The target, a peripheral membrane component of a Bacteroidota potassium transporter (possibly a single domain of it): MAGTDAEVIEFTVPPDARITRGTLRSMDFPKDAIVGGGTREGVPFIATGDTIIKAGDKVVVFTLPTAYDRLTKLFT

The starting binder, a nanobody, numbered sequentially along its chain: QVQLQESGGGLVQAGGSLRLSCAASGSVSVILYAGWYRQAPGKQRELLASILLGGSTKYADSVKDRFTISRDNAKNTVYLQINSLKPEDTAVYYCNSLVLTLSGKVNEYWGQGTQVTVSS

Predicted starting complex, target first:
């Protein structure tokens, strides 16, 4: 089902992105997306609510396309 | 992989208009965000306008009544209509985009810029 299926996408976090400004728990994260984990300087991690994302991280997100605008705001 | 190419700049007299284009090519699934910036010699680069995939836009106060950002998703192209141009609008204009690639990766890209020169 195109456009309605959950997708796995990876963001590379730019400097000063909103998502870096606190823990994942503290973000107004869209309900139709979740951070699974990522890599930092080549080292993998699993995300929790206490995780703080940093510039340069590669972050894996499970998401519906309906969340793209809200995700974009967090990763910019 | 992904390249952004600006076009539509040039020399125009004050009061005139130009339409800048930013075409994304390569491994593009969708442009999640696009912004237009400008930089004049000796000045800092400034954000003029941005647009999200869903169509939401934002504008710098200095240009909000004269500039209009739009997008054509079928062409992977973002536009900036710049009206009522003034000599102080003279600058290199840059396209910036956050692009979801066909491999599922989201990265930021910049174009090389297009010169806009407004003569009095």
């Amino acid at each position: 089902m195109a456009g309605t299926d959950a997708e796995v996408i990876e963001f590379t976090v730019p400097p000063d992105a909103r998502i870096t400004r606190g823990t994942l728990r503290s973000m107004d994260f869209p309900k139709d997306a979740i951070v699974g984990g990522g890599t930092r300087e080549g080292v993998p991690f699993i995300a929790t609510g206490d995780t703080i994302i940093k510039a340069g991280d590669k972050v894996v997100v499970f998401t519906l396309p309906t969340a793209y605008d809200r995700l974009t705001k967090l990763f910019t | 992989q992904v390249q952004l190419q600006e076009s539509g700049g040039g020399l125009v007299q004050a009061g005139g208009s130009l339409r800048l284009s930013c075409a994304a090519s390569g491994s593009v699934s969708v442009i999640l965000y696009a912004g237009w910036y400008r930089q004049a010699p000796g000045k800092q680069r400034e954000l003029l306008a941005s647009i999200l995939l869903g169509g939401s836009t934002k504008y710098a106060d200095s240009v909000k009544d004269r500039f209009t950002i739009s997008r054509d998703n079928a062409k992977n192209t973002v536009y900036l209509q710049i009206n009522s141009l003034k000599p102080e609008d003279t600058a290199v204009y840059y396209c910036n985009s956050l692009v979801l690639t066909l491999s599922g990766k989201v990265n930021e890209y910049w174009g090389q810029g297009t010169q806009v020169t407004v003569s009095s």

The target site spans a strand from Glu7 to Thr12, helical residues Arg18, Tyr68, Asp69, Thr72, Lys73 and Phe75, and loop residues Pro14, Pro15 and Thr76. The binder's CDR1 and CDR2 loops meet the helix around Tyr68, while CDR3 pairs with the strand.

All structures and outcomes here are computed, so they are plausible but unverified. Each variant makes replacements in the template, the best binder so far, and is compared with it.

True or false: L52N, G54N and L98I together cost the binder some binding.

Prediction: True, a large loss, with no reliable pose. In the template, Leu52 lies against target Asp69, Thr72 and Lys73, Gly54 hydrogen-bonds to Asp69 through its backbone, and Leu98 only grazes the target. Polar asparagine may be a poor substitute for leucine's packing.

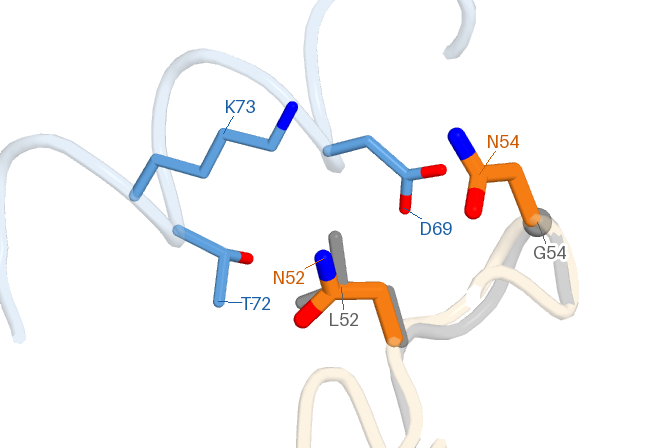
L52N and G54N on the template's pose near Asp69, Thr72 and Lys73, with old side chains gray, new ones orange and target residues blue. These views use one predicted model apiece and draw its polar contacts as dashes; the text counts only contacts that most of the models share.

Is the L32F, Y33D variant an upgrade or a downgrade?

Prediction: A steep downgrade, with no dependable pose. In CDR1, Leu32 rests on target Tyr68 and Tyr33 on Thr72. Extra bulk at 32, or trading a ring for a charge at 33, could spoil that fit.

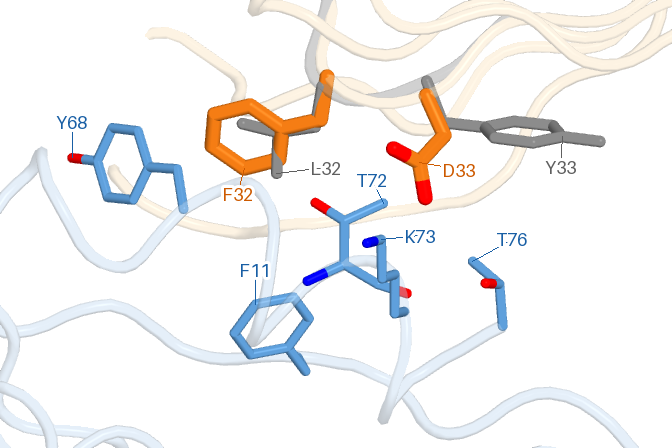
L32F and Y33D on the template's pose near target Tyr68 and Thr72.

What is the likely effect of L52N, L100F and G104M?

Prediction: A large loss, leaving the pose uncertain. Besides changing Leu52, this alters two CDR3 contacts: Leu100 against target Ile9 and Tyr68, and Gly104's backbone bond to Glu10. Any of the three replacements could be responsible.

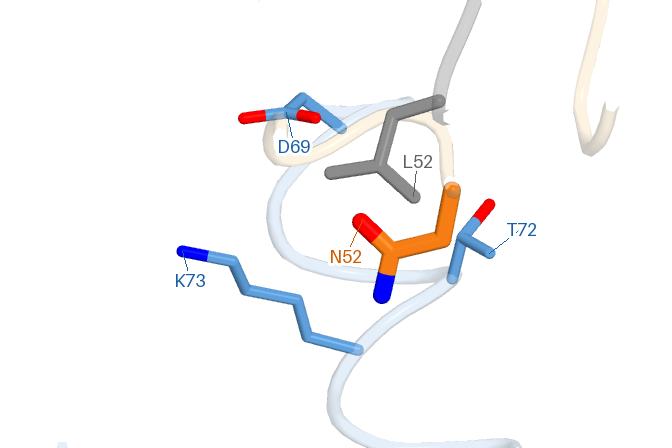
L52N near target Asp69, Thr72 and Lys73.

Do Y33A, K105R and V106E make the binder stick better?

Prediction: No, much worse, and no clear pose emerges. Alanine removes the ring touching target Thr72, while Lys105 only brushes Glu10. Val106 pairs with the target strand and covers Phe11, so glutamate there may be penalized for sitting between an oily ring and an acid.

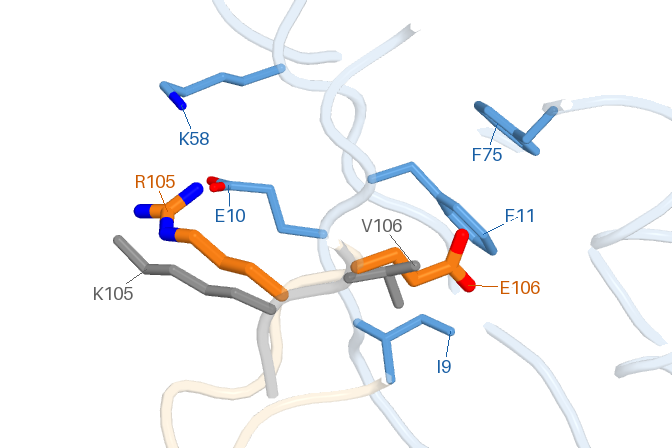
V106E and K105R on the template's pose near target Glu10 and Phe11.

How does G54N with L100F look for binding?

Prediction: Very poor, without a trustworthy pose. Even with Leu52 intact, the pair is costly. Asparagine may strain CDR2 beside target Asp69, or phenylalanine may fit badly by Ile9 and Tyr68.

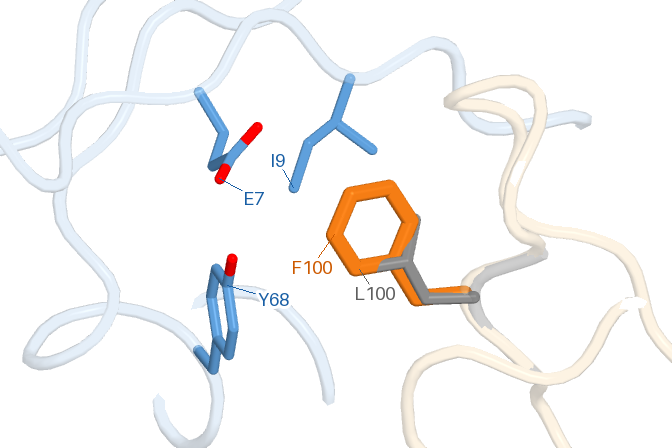
L100F near target Glu7, Ile9 and Tyr68.

True or false: L32I, L53Q and L100Y weaken binding.

Prediction: True, severely, and the pose is unresolved. All three leucines touch target Tyr68, and Leu53's backbone also bonds to Asp69. Reshaping them together probably disrupts the nonpolar cover over that ring.

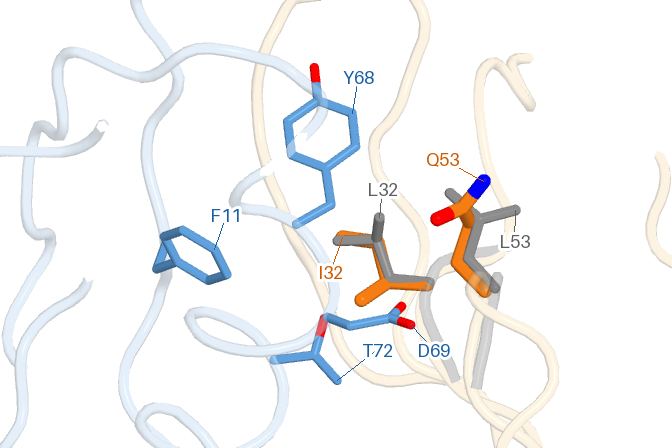
L32I and L53Q on the template's pose near target Tyr68 and Asp69.

Is L32I, G54L, L98W an upgrade or a downgrade?

Prediction: A major downgrade, with no convincing pose. Isoleucine moves a branch beside target Tyr68, leucine adds bulk by Asp69, and tryptophan enlarges a residue that skims Phe11, Thr72 and Thr76. Crowding is a plausible cause.

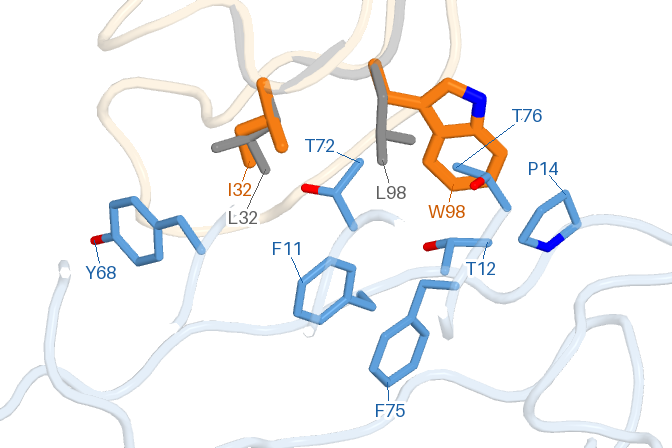
L32I and L98W on the template's pose near target Phe11, Tyr68, Thr72 and Thr76.

What are V30I and L53Y likely to do?

Prediction: Improve binding, making this the template. Ile30 reaches target Tyr68, whereas valine has no steady contact. Tyr53 keeps leucine's contacts with Tyr68 and Asp69. Added cover on Tyr68 may outweigh losses elsewhere, including binder Tyr33's contact with Thr72.

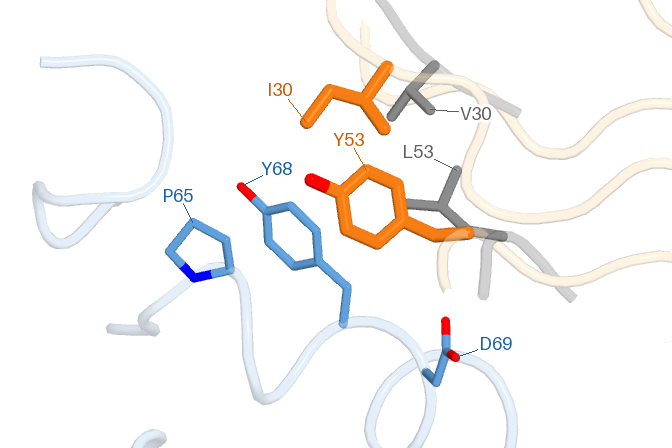
L53Y and V30I near target Pro65, Tyr68 and Asp69.

Does L100W with V106K tighten binding?

Prediction: No, binding falls sharply and no firm pose remains. Leu100 and Val106 lie on the target's hydrophobic Ile9 and Phe11. As in earlier variants, a ring at 100 or a charge at 106 may suit this strand badly.

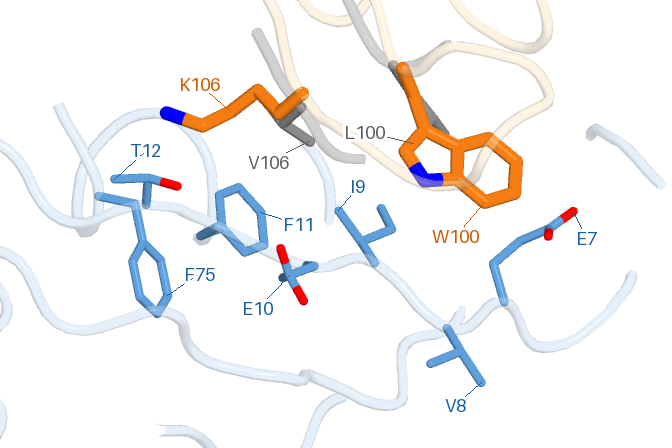
V106K and L100W near target Ile9, Glu10 and Phe11.

How do Y53L, G54K and E108Q look?

Prediction: Poor; binding declines. Leu53 keeps tyrosine's contacts, Lys54 touches target Asp69 without forming a salt bridge, and Gln108 grazes Pro14. Binder Ile30 leaves Tyr68, but Tyr33 and Leu52 gain packing, so the contacts do not clearly explain the decline.

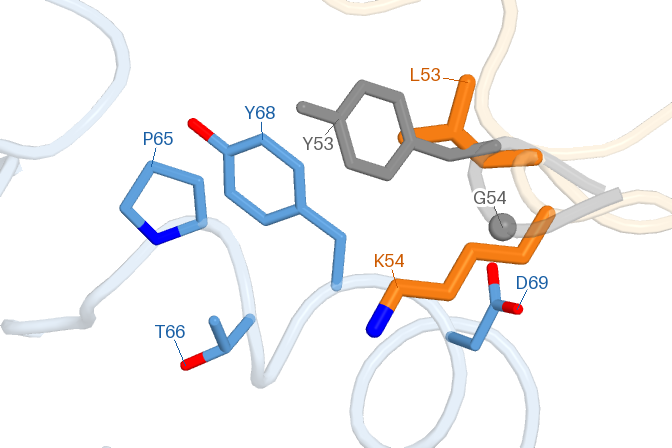
Y53L and G54K near target Tyr68 and Asp69.

True or false: L52I with L100R costs some binding.

Prediction: True, binding is lost. Ile52 still touches target Asp69, and Arg100 keeps the Ile9 contact while adding a salt bridge to Glu7. Those contacts look favorable, so the cost may lie in isoleucine's shape or in binder Lys105 leaving Glu10.

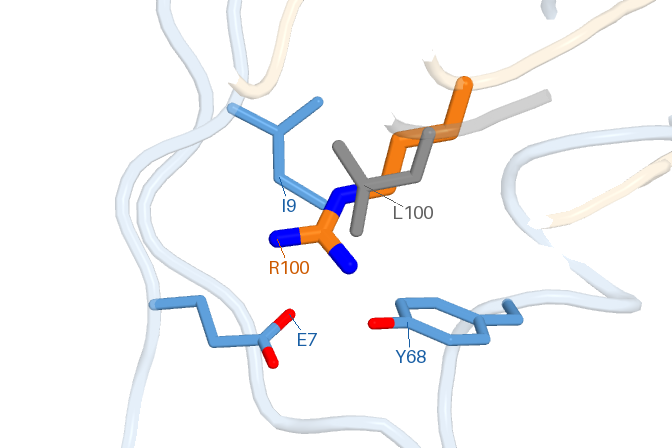
L100R near target Glu7, Ile9 and Tyr68.

Is I30F with G55L an upgrade or a downgrade?

Prediction: A large downgrade, with the pose in doubt. Phenylalanine may be too big for Ile30's place against target Tyr68. Gly55 has no steady target contact, but CDR2 may need its flexibility.

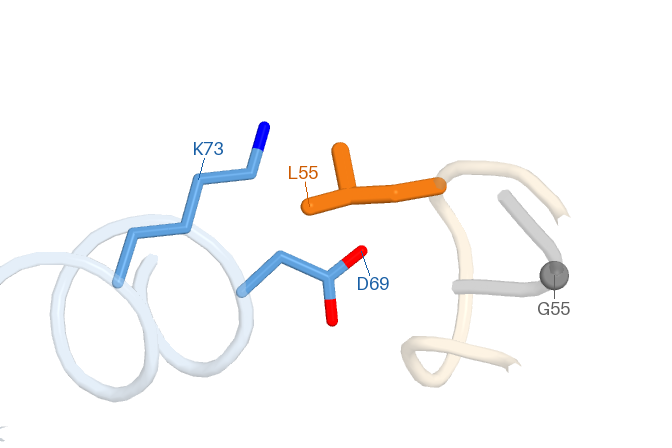
G55L on the template's pose near target Asp69 and Lys73.

What is the likely effect of Y53L and V106A?

Prediction: No real change, so the template stays. Leu53 preserves the contacts with target Tyr68 and Asp69. Ala106 still touches Phe11 and adds a backbone bond to Thr12 alongside the one to Glu10. Strand pairing apparently tolerates a smaller nonpolar side chain.

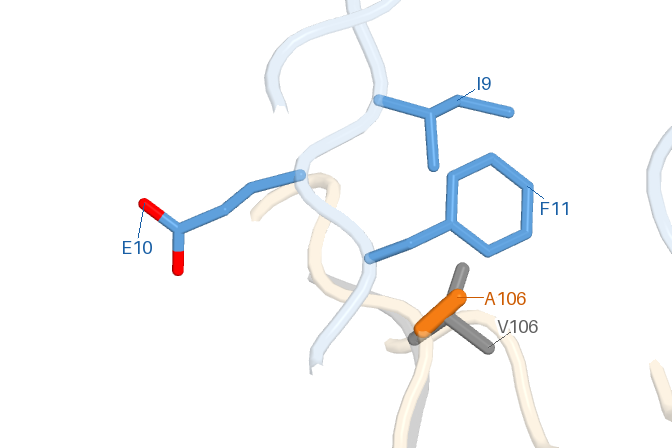
V106A near target Ile9, Glu10 and Phe11.

Do Y53L, L102P and G104N help the binder stick?

Prediction: Yes, binding improves, and this becomes the template. Asn104 keeps glycine's backbone bond to target Glu10 and adds hydrogen bonds to Glu7 and the Val8 backbone. Pro102 has no steady contact but may stiffen CDR3. Binder residues 30 and 53 leave Tyr68, while Leu32 gains Phe11. The new bonds may help, though no variant isolates them.

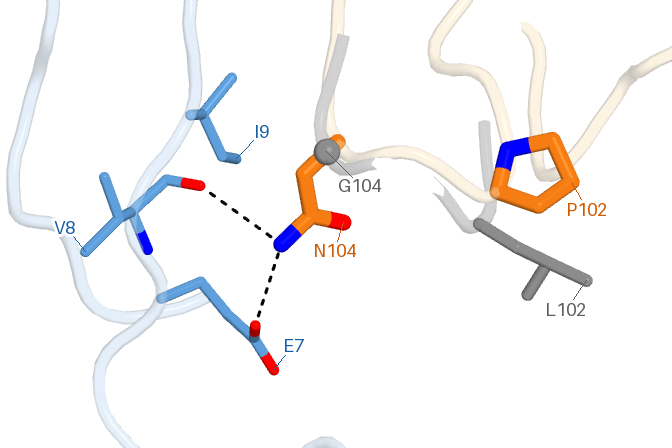
G104N and L102P near target Glu7, Val8 and Ile9.

How does S29R with L100R look?

Prediction: Promising; binding improves and both replacements carry forward. Ser29 has no steady contact, but both arginines form salt bridges with target Glu7, which Asn104 releases. Arg100 also keeps the Ile9 packing and hydrogen-bonds to Tyr68. Since L100R accompanies a loss when paired with L52I, its value may depend on the other replacements.

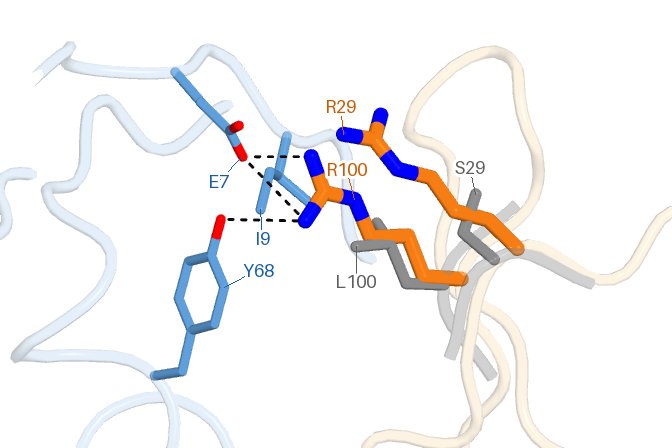
L100R and S29R near target Glu7, Ile9 and Tyr68.

True or false: L52T with G54Q weakens binding.

Prediction: True. Thr52 gains a hydrogen bond to target Asp69 but gives up leucine's reach to Thr72 and Lys73. Gln54 keeps the backbone bond and adds packing on Asp69. Extra contact with that aspartate apparently cannot make up for lost helix coverage or loop flexibility.

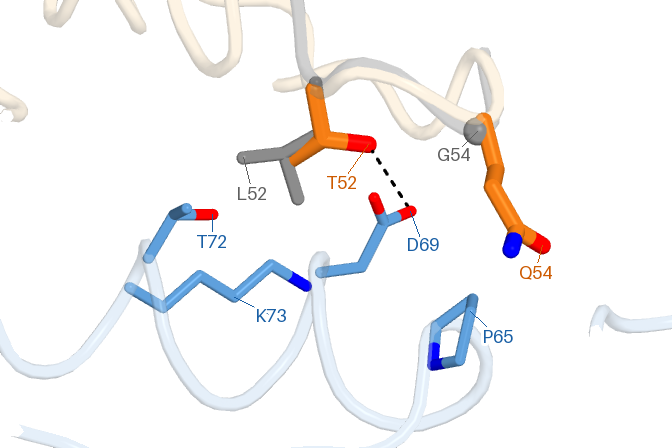
L52T and G54Q near target Asp69, Thr72 and Lys73.

Is L32S with N107Y an upgrade or a downgrade?

Prediction: A large downgrade, and the binder shifts to a different pose. Leu32's packing on target Phe11 gives way to a serine grazing Tyr68. Tyr107 lies against Glu10, abandoning asparagine's hydrogen bond to Thr12. Both original contacts may help anchor the binder.

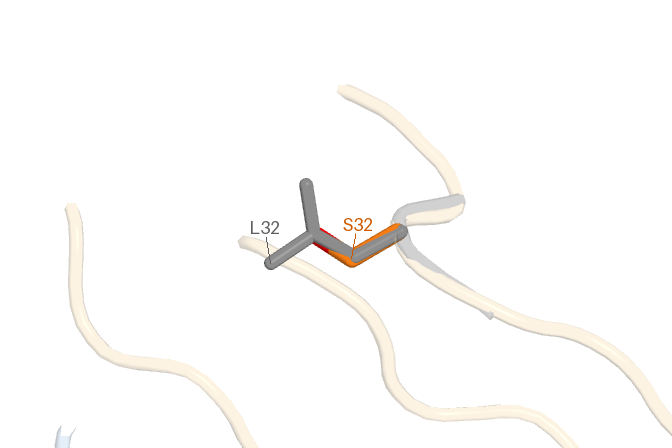
L32S, with the template laid onto the new pose and no target residue close enough to draw.

The best design carries S29R, V30I, L100R, L102P and G104N, and is predicted to bind far better than the start, with a confident interface: QVQLQESGGGLVQAGGSLRLSCAASGSVRIILYAGWYRQAPGKQRELLASILLGGSTKYADSVKDRFTISRDNAKNTVYLQINSLKPEDTAVYYCNSLVRTPSNKVNEYWGQGTQVTVSS

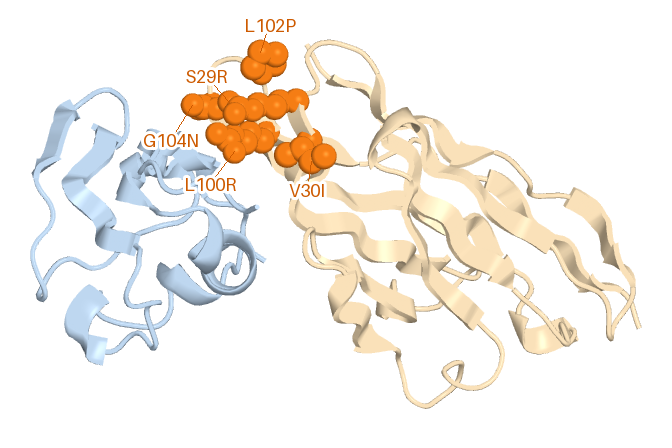
The final complex, with the target pale blue, the binder pale orange and side chains that differ from the start as orange spheres.

What does this target want from a binder?

Along the target strand, the predictions favor backbone pairing from binder positions 104 and 106, with asparagine at 104, a small nonpolar side chain at 106 over Phe11, and Asn107 bonding to Thr12. They favor arginines together at 29 and 100 to meet Glu7, the latter also engaging Ile9 and Tyr68. Leu32 supplies packing on Phe11, and Tyr33 on Thr76. On the helix, they favor Leu52 across Asp69, Thr72 and Lys73, with backbone bonds to Asp69 from Gly54 and from position 53, which accepts leucine or tyrosine.

They disfavor aromatic rings at 100, charges at 106, and the replacements tried at 32, 33, 52 and 54. Every variant combines replacements, so these preferences are inferred from patterns and not established for any single residue.